The surface this binder covers is mostly helical, with a patch of aromatic and aliphatic side chains alongside polar and positively charged ones. It belongs to an HTH marR-type domain-containing protein from Alphaproteobacteria.

The target sequence is: MNQIKESPFDDMLCFDVYAVNLAFGRIYKPLLDPLGLTYSQYLVLMSLWTQDDQTVGQIGGGLGLDSSTLTPLIKRIEAAGLVVRNRDPLDERRVIVSLTDQGRALQAHSSHIRSCVVSGLGMSLEELQQLQAMIRKLRRSIVAQDQD

The starting design, a 74-residue minibinder, is: GVEFNLTPKGREYLKEFIEAIEFLLENADDPDYLDEAKAVIKNVFAMFAGEEIAEELMERYTPEEALQMLKDNL

Modelled complex:
């Protein structure tokens, strides 16, 4: 049963979302290469710019990445001098990831990068605002899927 | 190896995912892109064939071999 005939939308919605996510990686690459960053590294930095001093689990939860992907990625970001990893003083089993001065300084580029990406999407400001509102609604619904 | 039972729409998505994987592997000298390529290949197999099959395939095959298996379903 690989056909979807009775859905009010094509039941491939998760495929559409995944395909768009992968397409952003290609869009960002030429903008990130001059900074020495991969898309995955940029996503981690964006998370830390919003809230510094996170555990690996917190970063993973926010980005939808598991620890097997995230741990080597964070080690490479640390080797680049952009973050440090320290044990949580309250729980030695937990590692806290924090920005360095160099990692914080890269945030100055984020507004320009966002502007370049948005201008290349081929959608009006109104369309992008509507899309963002619907994506935020979807994310809230998914997070609220705790059987309350 | 693995044969998917594809609708026309499923084939369109598979083509897009294959293109994304090709992009990542073209850049796989950087370990971030190689790691991402492996993760994407696994997720695509999981979407079309299930998570147990995806885990098994990623243990047995290189990313390049796994990509070819996806392409063989087109």
């Amino acid at each position: 049963m690989n056909q979807i005939k009775e859905s009010p939308f094509d039941d491939m919605l998760c495929f559409d979302v995944y395909a768009v996510n992968l397409a952003f990686g290609r869009i960002y690459k030429p903008l990130l290469d001059p900074l020495g960053l991969t898309y995955s590294q940029y996503l981690v930095l964006m998370s830390l710019w919003t809230q510094d001093d996170q555990t690996v689990g917190q970063i993973g939860g926010g980005l939808g990445l598991d620890s097997s992907t995230l741990t080597p990625l964070i080690k490479r970001i640390e080797a680049a001098g952009l973050v440090v990893r320290n044990r949580d003083p309250l729980d030695e089993r937990r590692v806290i990831v924090s920005l360095t001065d160099q990692g914080r300084a890269l945030q100055a580029h984020s507004s320009h990068i966002r502007s370049c990406v948005v201008s290349g999407l081929g959608m009006s400001l109104e369309e992008l605002q509507q899309l963002q509102a619907m994506i935020r609604k979807l994310r809230r619904s998914i997070v609220a899927q705790d059987q309350d | 190896g693995v044969e998917f039972n594809l609708t026309p729409k499923g084939r369109e998505y598979l083509k897009e995912f294959i293109e994304a994987i090709e992009f990542l592997l073209e850049n796989a000298d950087d370990p971030d892109y190689l790691d991402e390529a492996k993760a994407v290949i696994k997720n695509v197999f999981a979407m079309f064939a299930g998570e147990e099959i995806a885990e098994e395939l990623m243990e047995r095959y290189t990313p390049e071999e796994a990509l070819q298996m996806l392409k063989d379903n087109l």

The binder meets the target with two helices. The first contacts target residues from Met12 to Lys29. The second shares some of that surface and also reaches the target's Thr38, Ser40, Gln41 and Arg76. Each candidate carries mutations in the binder and is compared with the working design, the best one so far. All structures and binding outcomes here are computer predictions, not measurements.

If you put arginine in place of Glu19 and tyrosine in place of Phe23, predicted binding goes down sharply. Glu19 only grazes the target's Arg26, and the arginine finds no lasting partner. The tyrosine lies against the target's Arg26 and Lys29, as the phenylalanine does. Reversing a charge near these positive residues may be costly, but the contacts alone don't explain so large a loss.

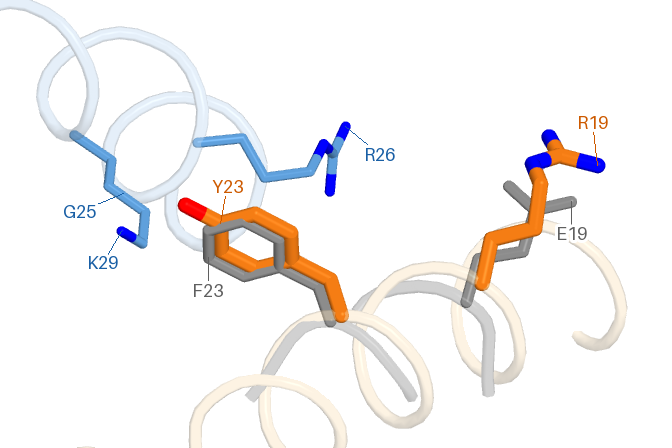
Tyrosine in place of Phe23 and arginine in place of Glu19, with old side chains gray, new ones orange, and target residues Gly25, Arg26 and Lys29 blue. Dashes in these pictures mark polar contacts in a single prediction; only those that persist from model to model count as bonds in the text.

The next candidate has glutamine in place of Tyr33 and leucine in place of Met47. The predicted direction for binding is steeply downward. In the working design, Tyr33 rests against the target's Lys29 and Thr38, and Met47 against its Phe15 and Tyr18. The candidate cannot be placed reliably on the target, so what the new side chains do is unknown.

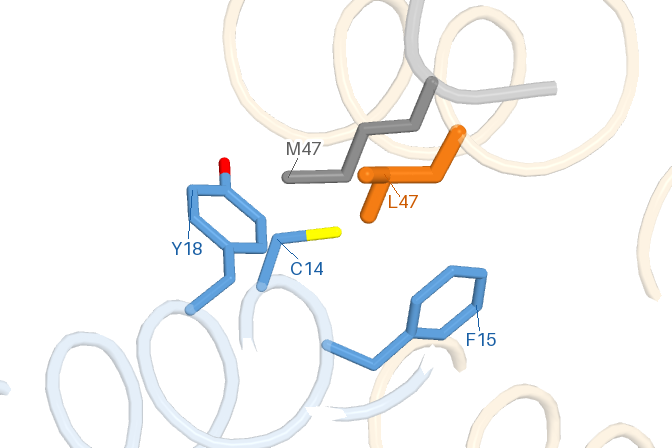
Leucine in place of Met47, with the target's Cys14, Phe15 and Tyr18.

Here's what lysine in place of Tyr13 and alanine in place of Val40 do: they lower predicted affinity. Tyr13 covers the target's Met12, Phe15 and Asp16 and hydrogen-bonds to the aspartate. Lysine trades this for a salt bridge to Asp16 and contact with the target's Phe9, which the binder's Phe48 now touches too. Alanine keeps valine's partners, the target's Tyr18 and Leu22, and adds a backbone hydrogen bond to Tyr18. The lost aromatic ring seems the likelier cause.

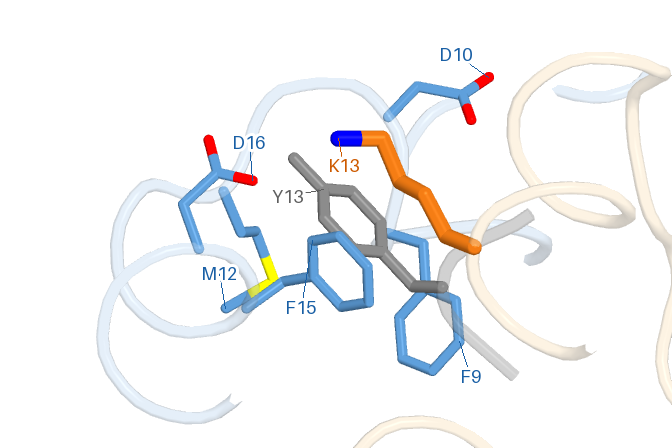
Lysine in place of Tyr13, with the target's Phe9, Met12, Phe15 and Asp16.

The binder is altered with phenylalanine in place of Tyr13 and lysine in place of Asn27. Its modelled grip is greatly loosened, and no dependable bound arrangement emerges. Phenylalanine lacks the hydroxyl that tyrosine can offer the target's Asp16. Lysine replaces a hydrogen-bond partner of the target's Lys29 with a like charge. Either mutation could be responsible.

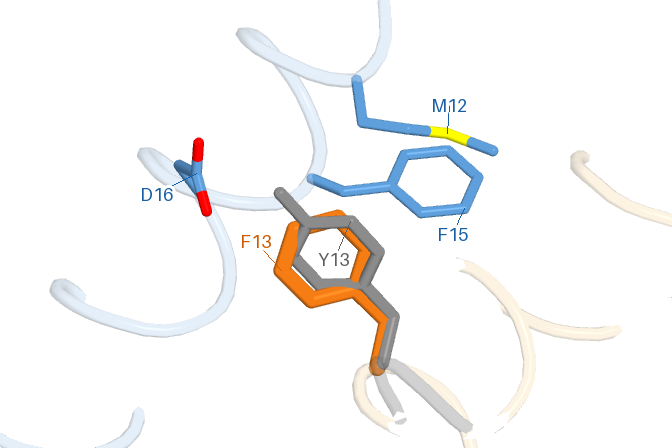
Phenylalanine in place of Tyr13, laid onto the working design's pose, with the target's Met12, Phe15 and Asp16.

If you put methionine in place of Phe23 and leucine in place of Phe48, computed binding falls a long way. Methionine still lies along the target's Arg26 and Lys29, but leucine loses the contact Phe48 makes with the target's Phe15, and the binder shifts position. Broad, flat rings may seat it better than these replacements can.

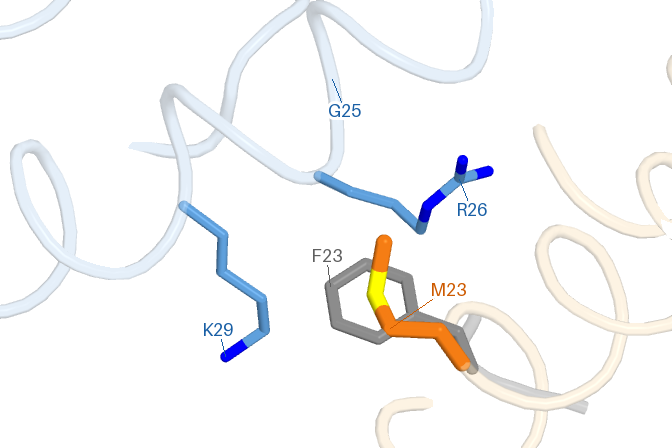
Methionine in place of Phe23, with the target's Gly25, Arg26 and Lys29.

With glutamine in place of Gly10 and asparagine in place of Asp30, the predicted direction for binding is upward. Glycine hardly reaches the target's Met12, whereas glutamine has a side chain to lay against it. Binder position 30, in a loop, loses its negative charge and skims the target's Thr38 either way. The added contact may help, as may replacing a flexible glycine in a helix, though neither mutation is tested alone. Both enter the working design.

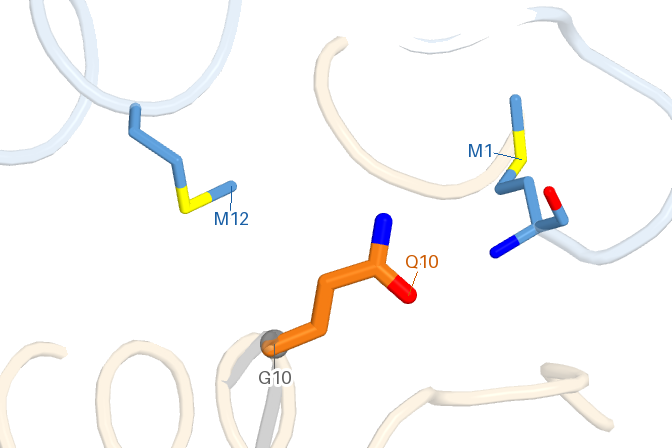
Glutamine in place of Gly10, with the target's Met1 and Met12.

Here's what glycine in place of Ala20 and tryptophan in place of Met47 do: they lower expected affinity substantially. Alanine's methyl group sits against the target's Leu22, while glycine only brushes that residue and Arg26. Tryptophan keeps methionine's contacts with the target's Phe15 and Tyr18, but the binder's Asn43 no longer rests against Tyr18. Plausibly, one mutation leaves a gap while the other crowds its neighbors.

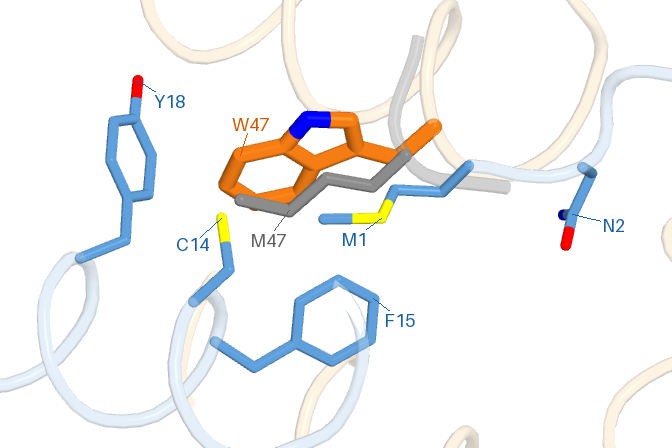
Tryptophan in place of Met47, with target residues including Cys14, Phe15 and Tyr18.

The binder next takes histidine in place of Asp32 and arginine in place of Tyr33, and its predicted grip becomes much looser. Asp32 hydrogen-bonds to the target's Thr38 and Gln41 and forms a salt bridge with its Arg76. Histidine keeps none of this. The binder adopts a different pose, with position 33 leaving the target's Lys29 and Thr38 to hydrogen-bond with its His112. A more positive binder surface probably suits this basic patch poorly.

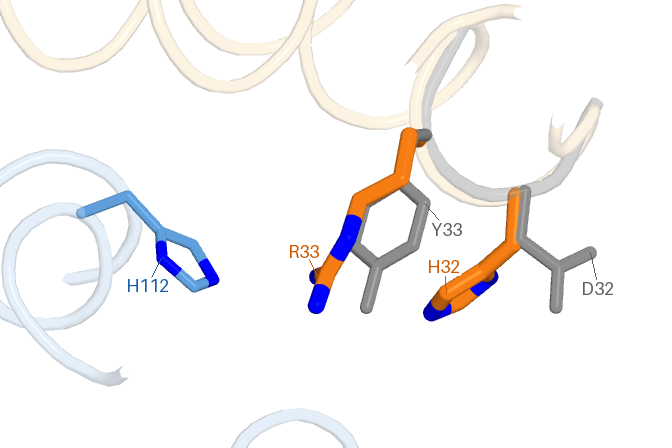
Histidine in place of Asp32 and arginine in place of Tyr33, with the old binder laid onto the new pose and the target's His112 drawn.

If you put tyrosine in place of Phe17 and lysine in place of Glu19, predicted binding stays roughly put. Tyrosine preserves the ring's contacts with the target's Phe15, Tyr18 and Ala19, reaches its Leu22, and hydrogen-bonds to the Phe15 backbone. Lysine gives up glutamate's faint contact with the target's Arg26. The effects may be small or may cancel, and neither mutation is kept.

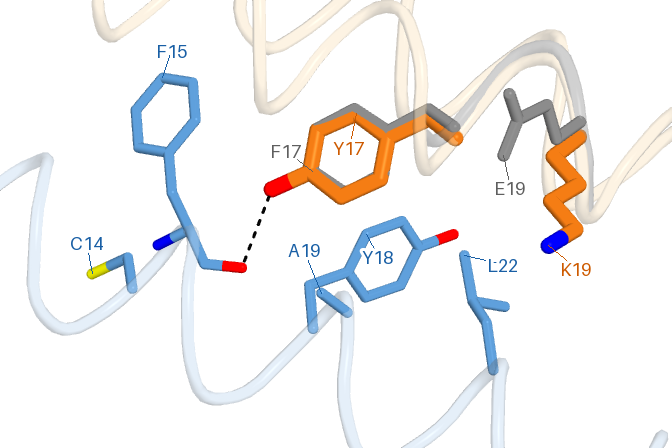
Tyrosine in place of Phe17 and lysine in place of Glu19, with the target's Phe15, Tyr18, Ala19 and Leu22.

For glutamate in place of Asn27 and histidine in place of Tyr33, computed binding heads sharply downward. Glutamate turns a hydrogen bond with the target's Lys29 into a salt bridge. Histidine still meets the target's Thr38, but neither new side chain nestles against Lys29 as the old ones do. An exposed charge pair, competing with water, may be a poor substitute for that close fit.

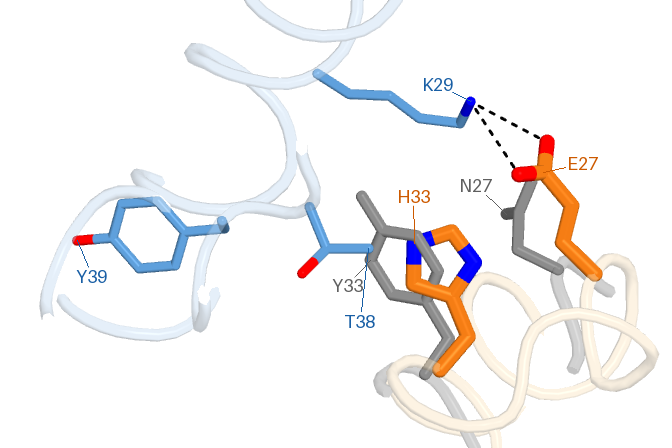
Histidine in place of Tyr33 and glutamate in place of Asn27, with the target's Lys29, Thr38 and Tyr39.

Here's what leucine in place of Gln10 and serine in place of Met47 do: they leave modelled affinity about unchanged. Position 10 switches from the target's Met12 to its Phe15. The small serine also touches Phe15 but loses methionine's contact with the target's Tyr18. Methionine therefore seems dispensable, unless the leucine is compensating. The working design stays as it is.

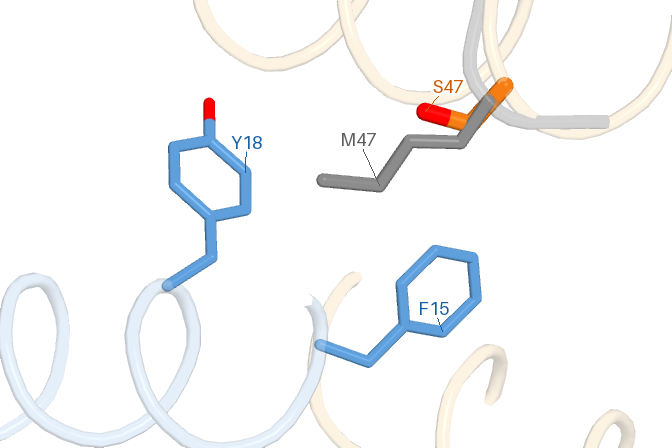
Serine in place of Met47, with the target's Phe15 and Tyr18.

The binder is altered with glutamine in place of Asp35 and tyrosine in place of Val40. Its expected grip is severely weakened, and its position on the target becomes uncertain. Neutral glutamine cannot reproduce the salt bridge from Asp35 to the target's Arg76. Tyrosine may also be too large for the space valine fills beside the target's Tyr18 and Leu22.

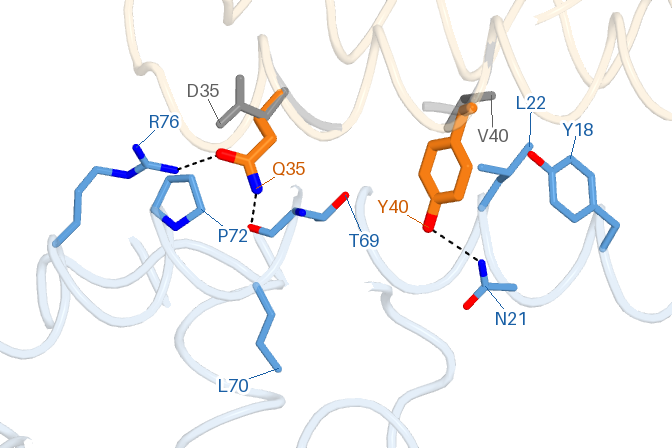
Tyrosine in place of Val40 and glutamine in place of Asp35, with target residues including Tyr18, Leu22 and Arg76.

If you put tryptophan in place of Leu6 and isoleucine in place of Phe48, predicted binding goes down. Leu6, in a loop, just brushes the target's Met1, while Phe48 leans on its Phe15. Neither replacement keeps a consistent contact. Like leucine earlier, isoleucine at position 48 fails to engage Phe15, suggesting that the ring's reach matters.

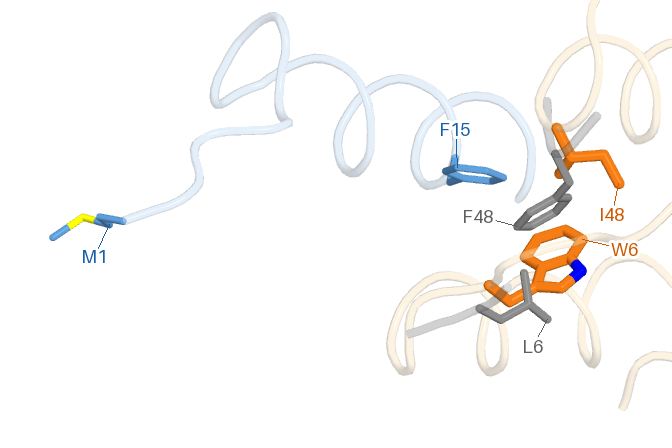
Isoleucine in place of Phe48 and tryptophan in place of Leu6, with the target's Met1 and Phe15.

Next come isoleucine in place of Phe17 and leucine in place of Val40. The predicted direction is far downward. The original residues both contact the target's Tyr18, with Phe17 also covering its Phe15 and Ala19, and Val40 its Leu22. There is no trustworthy bound structure for this candidate, but both replacements are hydrophobic, so shape is a plausible problem.

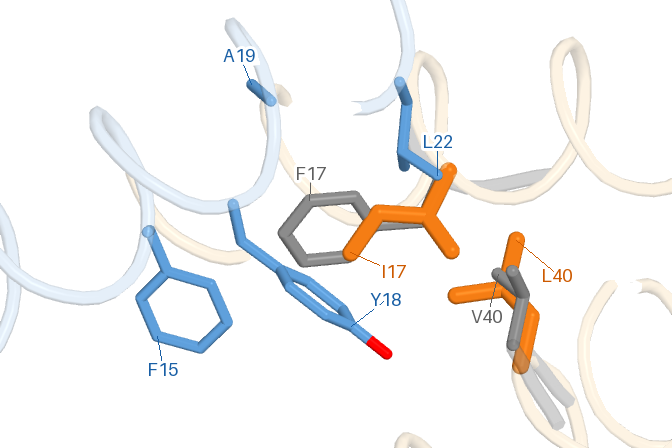
Isoleucine in place of Phe17 and leucine in place of Val40, with the target's Phe15, Tyr18, Ala19 and Leu22.

Here's what valine in place of Tyr13 and tyrosine in place of Ala39 do: they cut computed affinity heavily. Valine retains contact with the target's Phe15 but loses Met12 and Asp16, hydrogen bond included. Where Ala39 merely skims the target's Tyr18, the new tyrosine reaches its Leu65 and Thr69 and hydrogen-bonds to its Gly64 backbone. These additions apparently cannot make up for the losses at position 13.

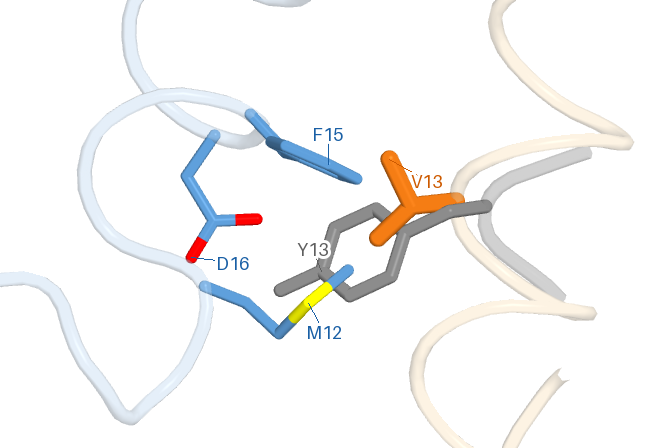
Valine in place of Tyr13, with the target's Met12, Phe15 and Asp16.

The binder takes methionine in place of Phe4 and alanine in place of Val40, and its predicted grip tightens. Position 4, in a loop, has no persistent target contact before or after. Alanine touches the target's Tyr18 and Leu22 more lightly than valine, so the contacts don't explain the gain. The result does suggest that lysine at position 13 was the trouble in the earlier candidate with this alanine. Both mutations join the working design.

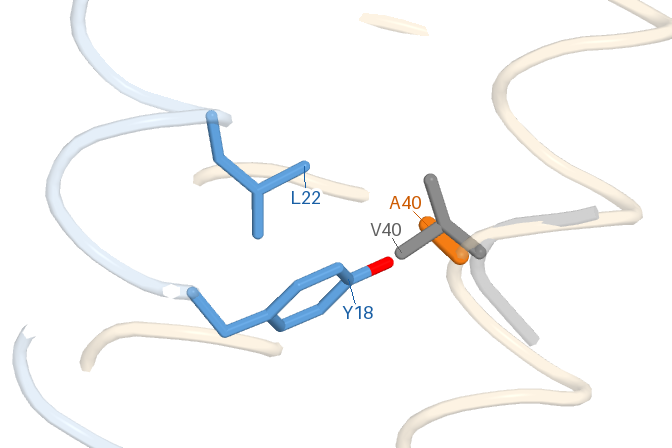
Alanine in place of Val40, with the target's Tyr18 and Leu22.

If you put arginine in place of Tyr33 and leucine in place of Ala40, expected binding drops steeply, and the binder finds no convincing placement. Arginine removes the ring that lies against the target's Lys29 and Thr38 and brings a positive charge toward that lysine. Leucine may crowd the target's Tyr18 and Leu22, which alanine only grazes.

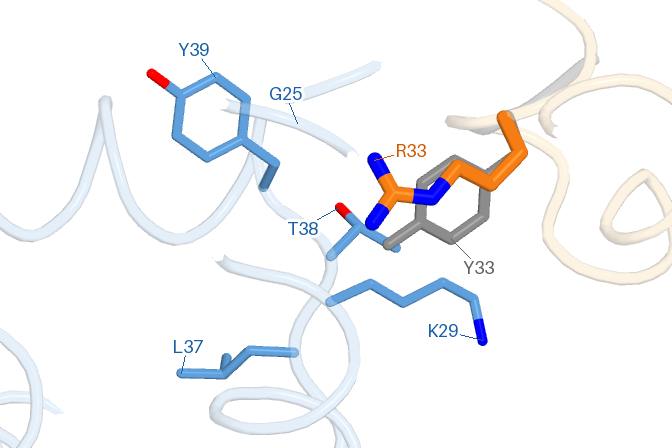
Arginine in place of Tyr33, laid onto the working design's pose, with target residues including Lys29 and Thr38.

With leucine in place of Gln10 and leucine in place of Ile41, predicted binding moves in no clear direction. Gln10 now makes only glancing contact with the target's Met12, while leucine settles against both Met12 and the target's Phe15. Position 41 has no regular target partner in either form. The extra hydrophobic contact brings no evident benefit, and neither mutation is kept.

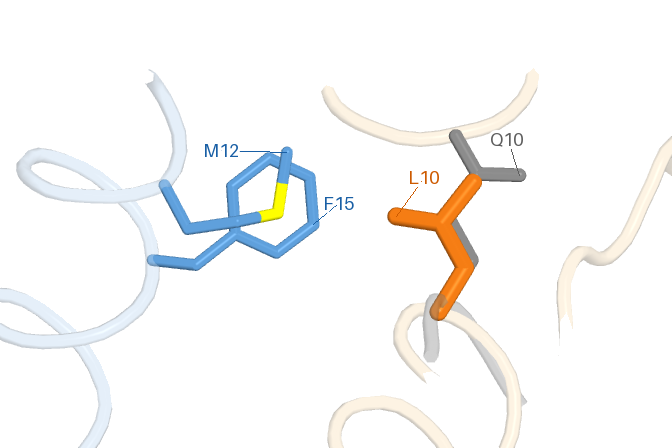
Leucine in place of Gln10, with the target's Met12 and Phe15.

The best design overall has methionine in place of Phe4, glutamine in place of Gly10, asparagine in place of Asp30 and alanine in place of Val40. It is predicted to bind far better than the starting design. Its confidently modelled interface keeps most of the original contacts, and the binder's Lys9 now lies against the target's Met12.

Its sequence is: GVEMNLTPKQREYLKEFIEAIEFLLENADNPDYLDEAKAAIKNVFAMFAGEEIAEELMERYTPEEALQMLKDNL

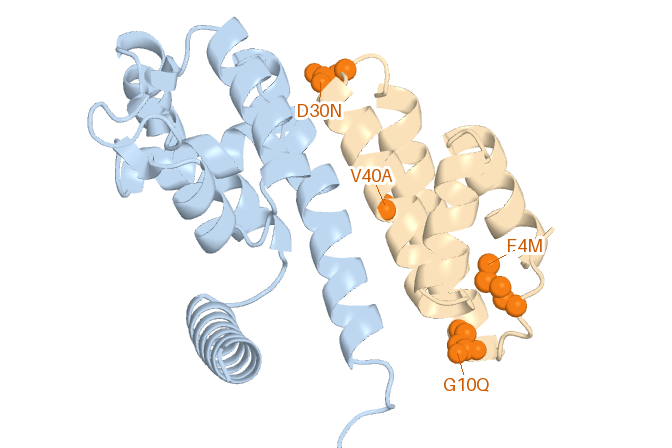
The final complex, with the target pale blue, the binder pale orange and the side chains that differ from the start as orange spheres.

Because the mutations come in pairs, the lessons for individual positions are inferences. Over the target's hydrophobic patch, from Met12 to Leu22, the predictions favor aromatic binder residues: tyrosine at 13, which also bonds to the target's Asp16, phenylalanine or tyrosine at 17, and phenylalanine at 48. They favor small alanines at 20 and 40, with the binder's Asn43 bonding to the target's Tyr18. Binder position 10 accepts glutamine or leucine, and position 47 accepts methionine or, alongside that leucine, serine.

On the polar side, the predictions favor keeping the binder's Phe23, Asn27 and Tyr33 around the target's Lys29. Acidic binder residues complete the interface, with Asp32 and Asp35 pairing with the target's Arg76 and Glu36 bonding to its Ser40. The predictions argue against replacing the binder's Tyr13 or Tyr33, swapping its interface rings for aliphatic side chains, going larger than valine at position 40, or pointing positive charge at the target's Lys29 and Arg76.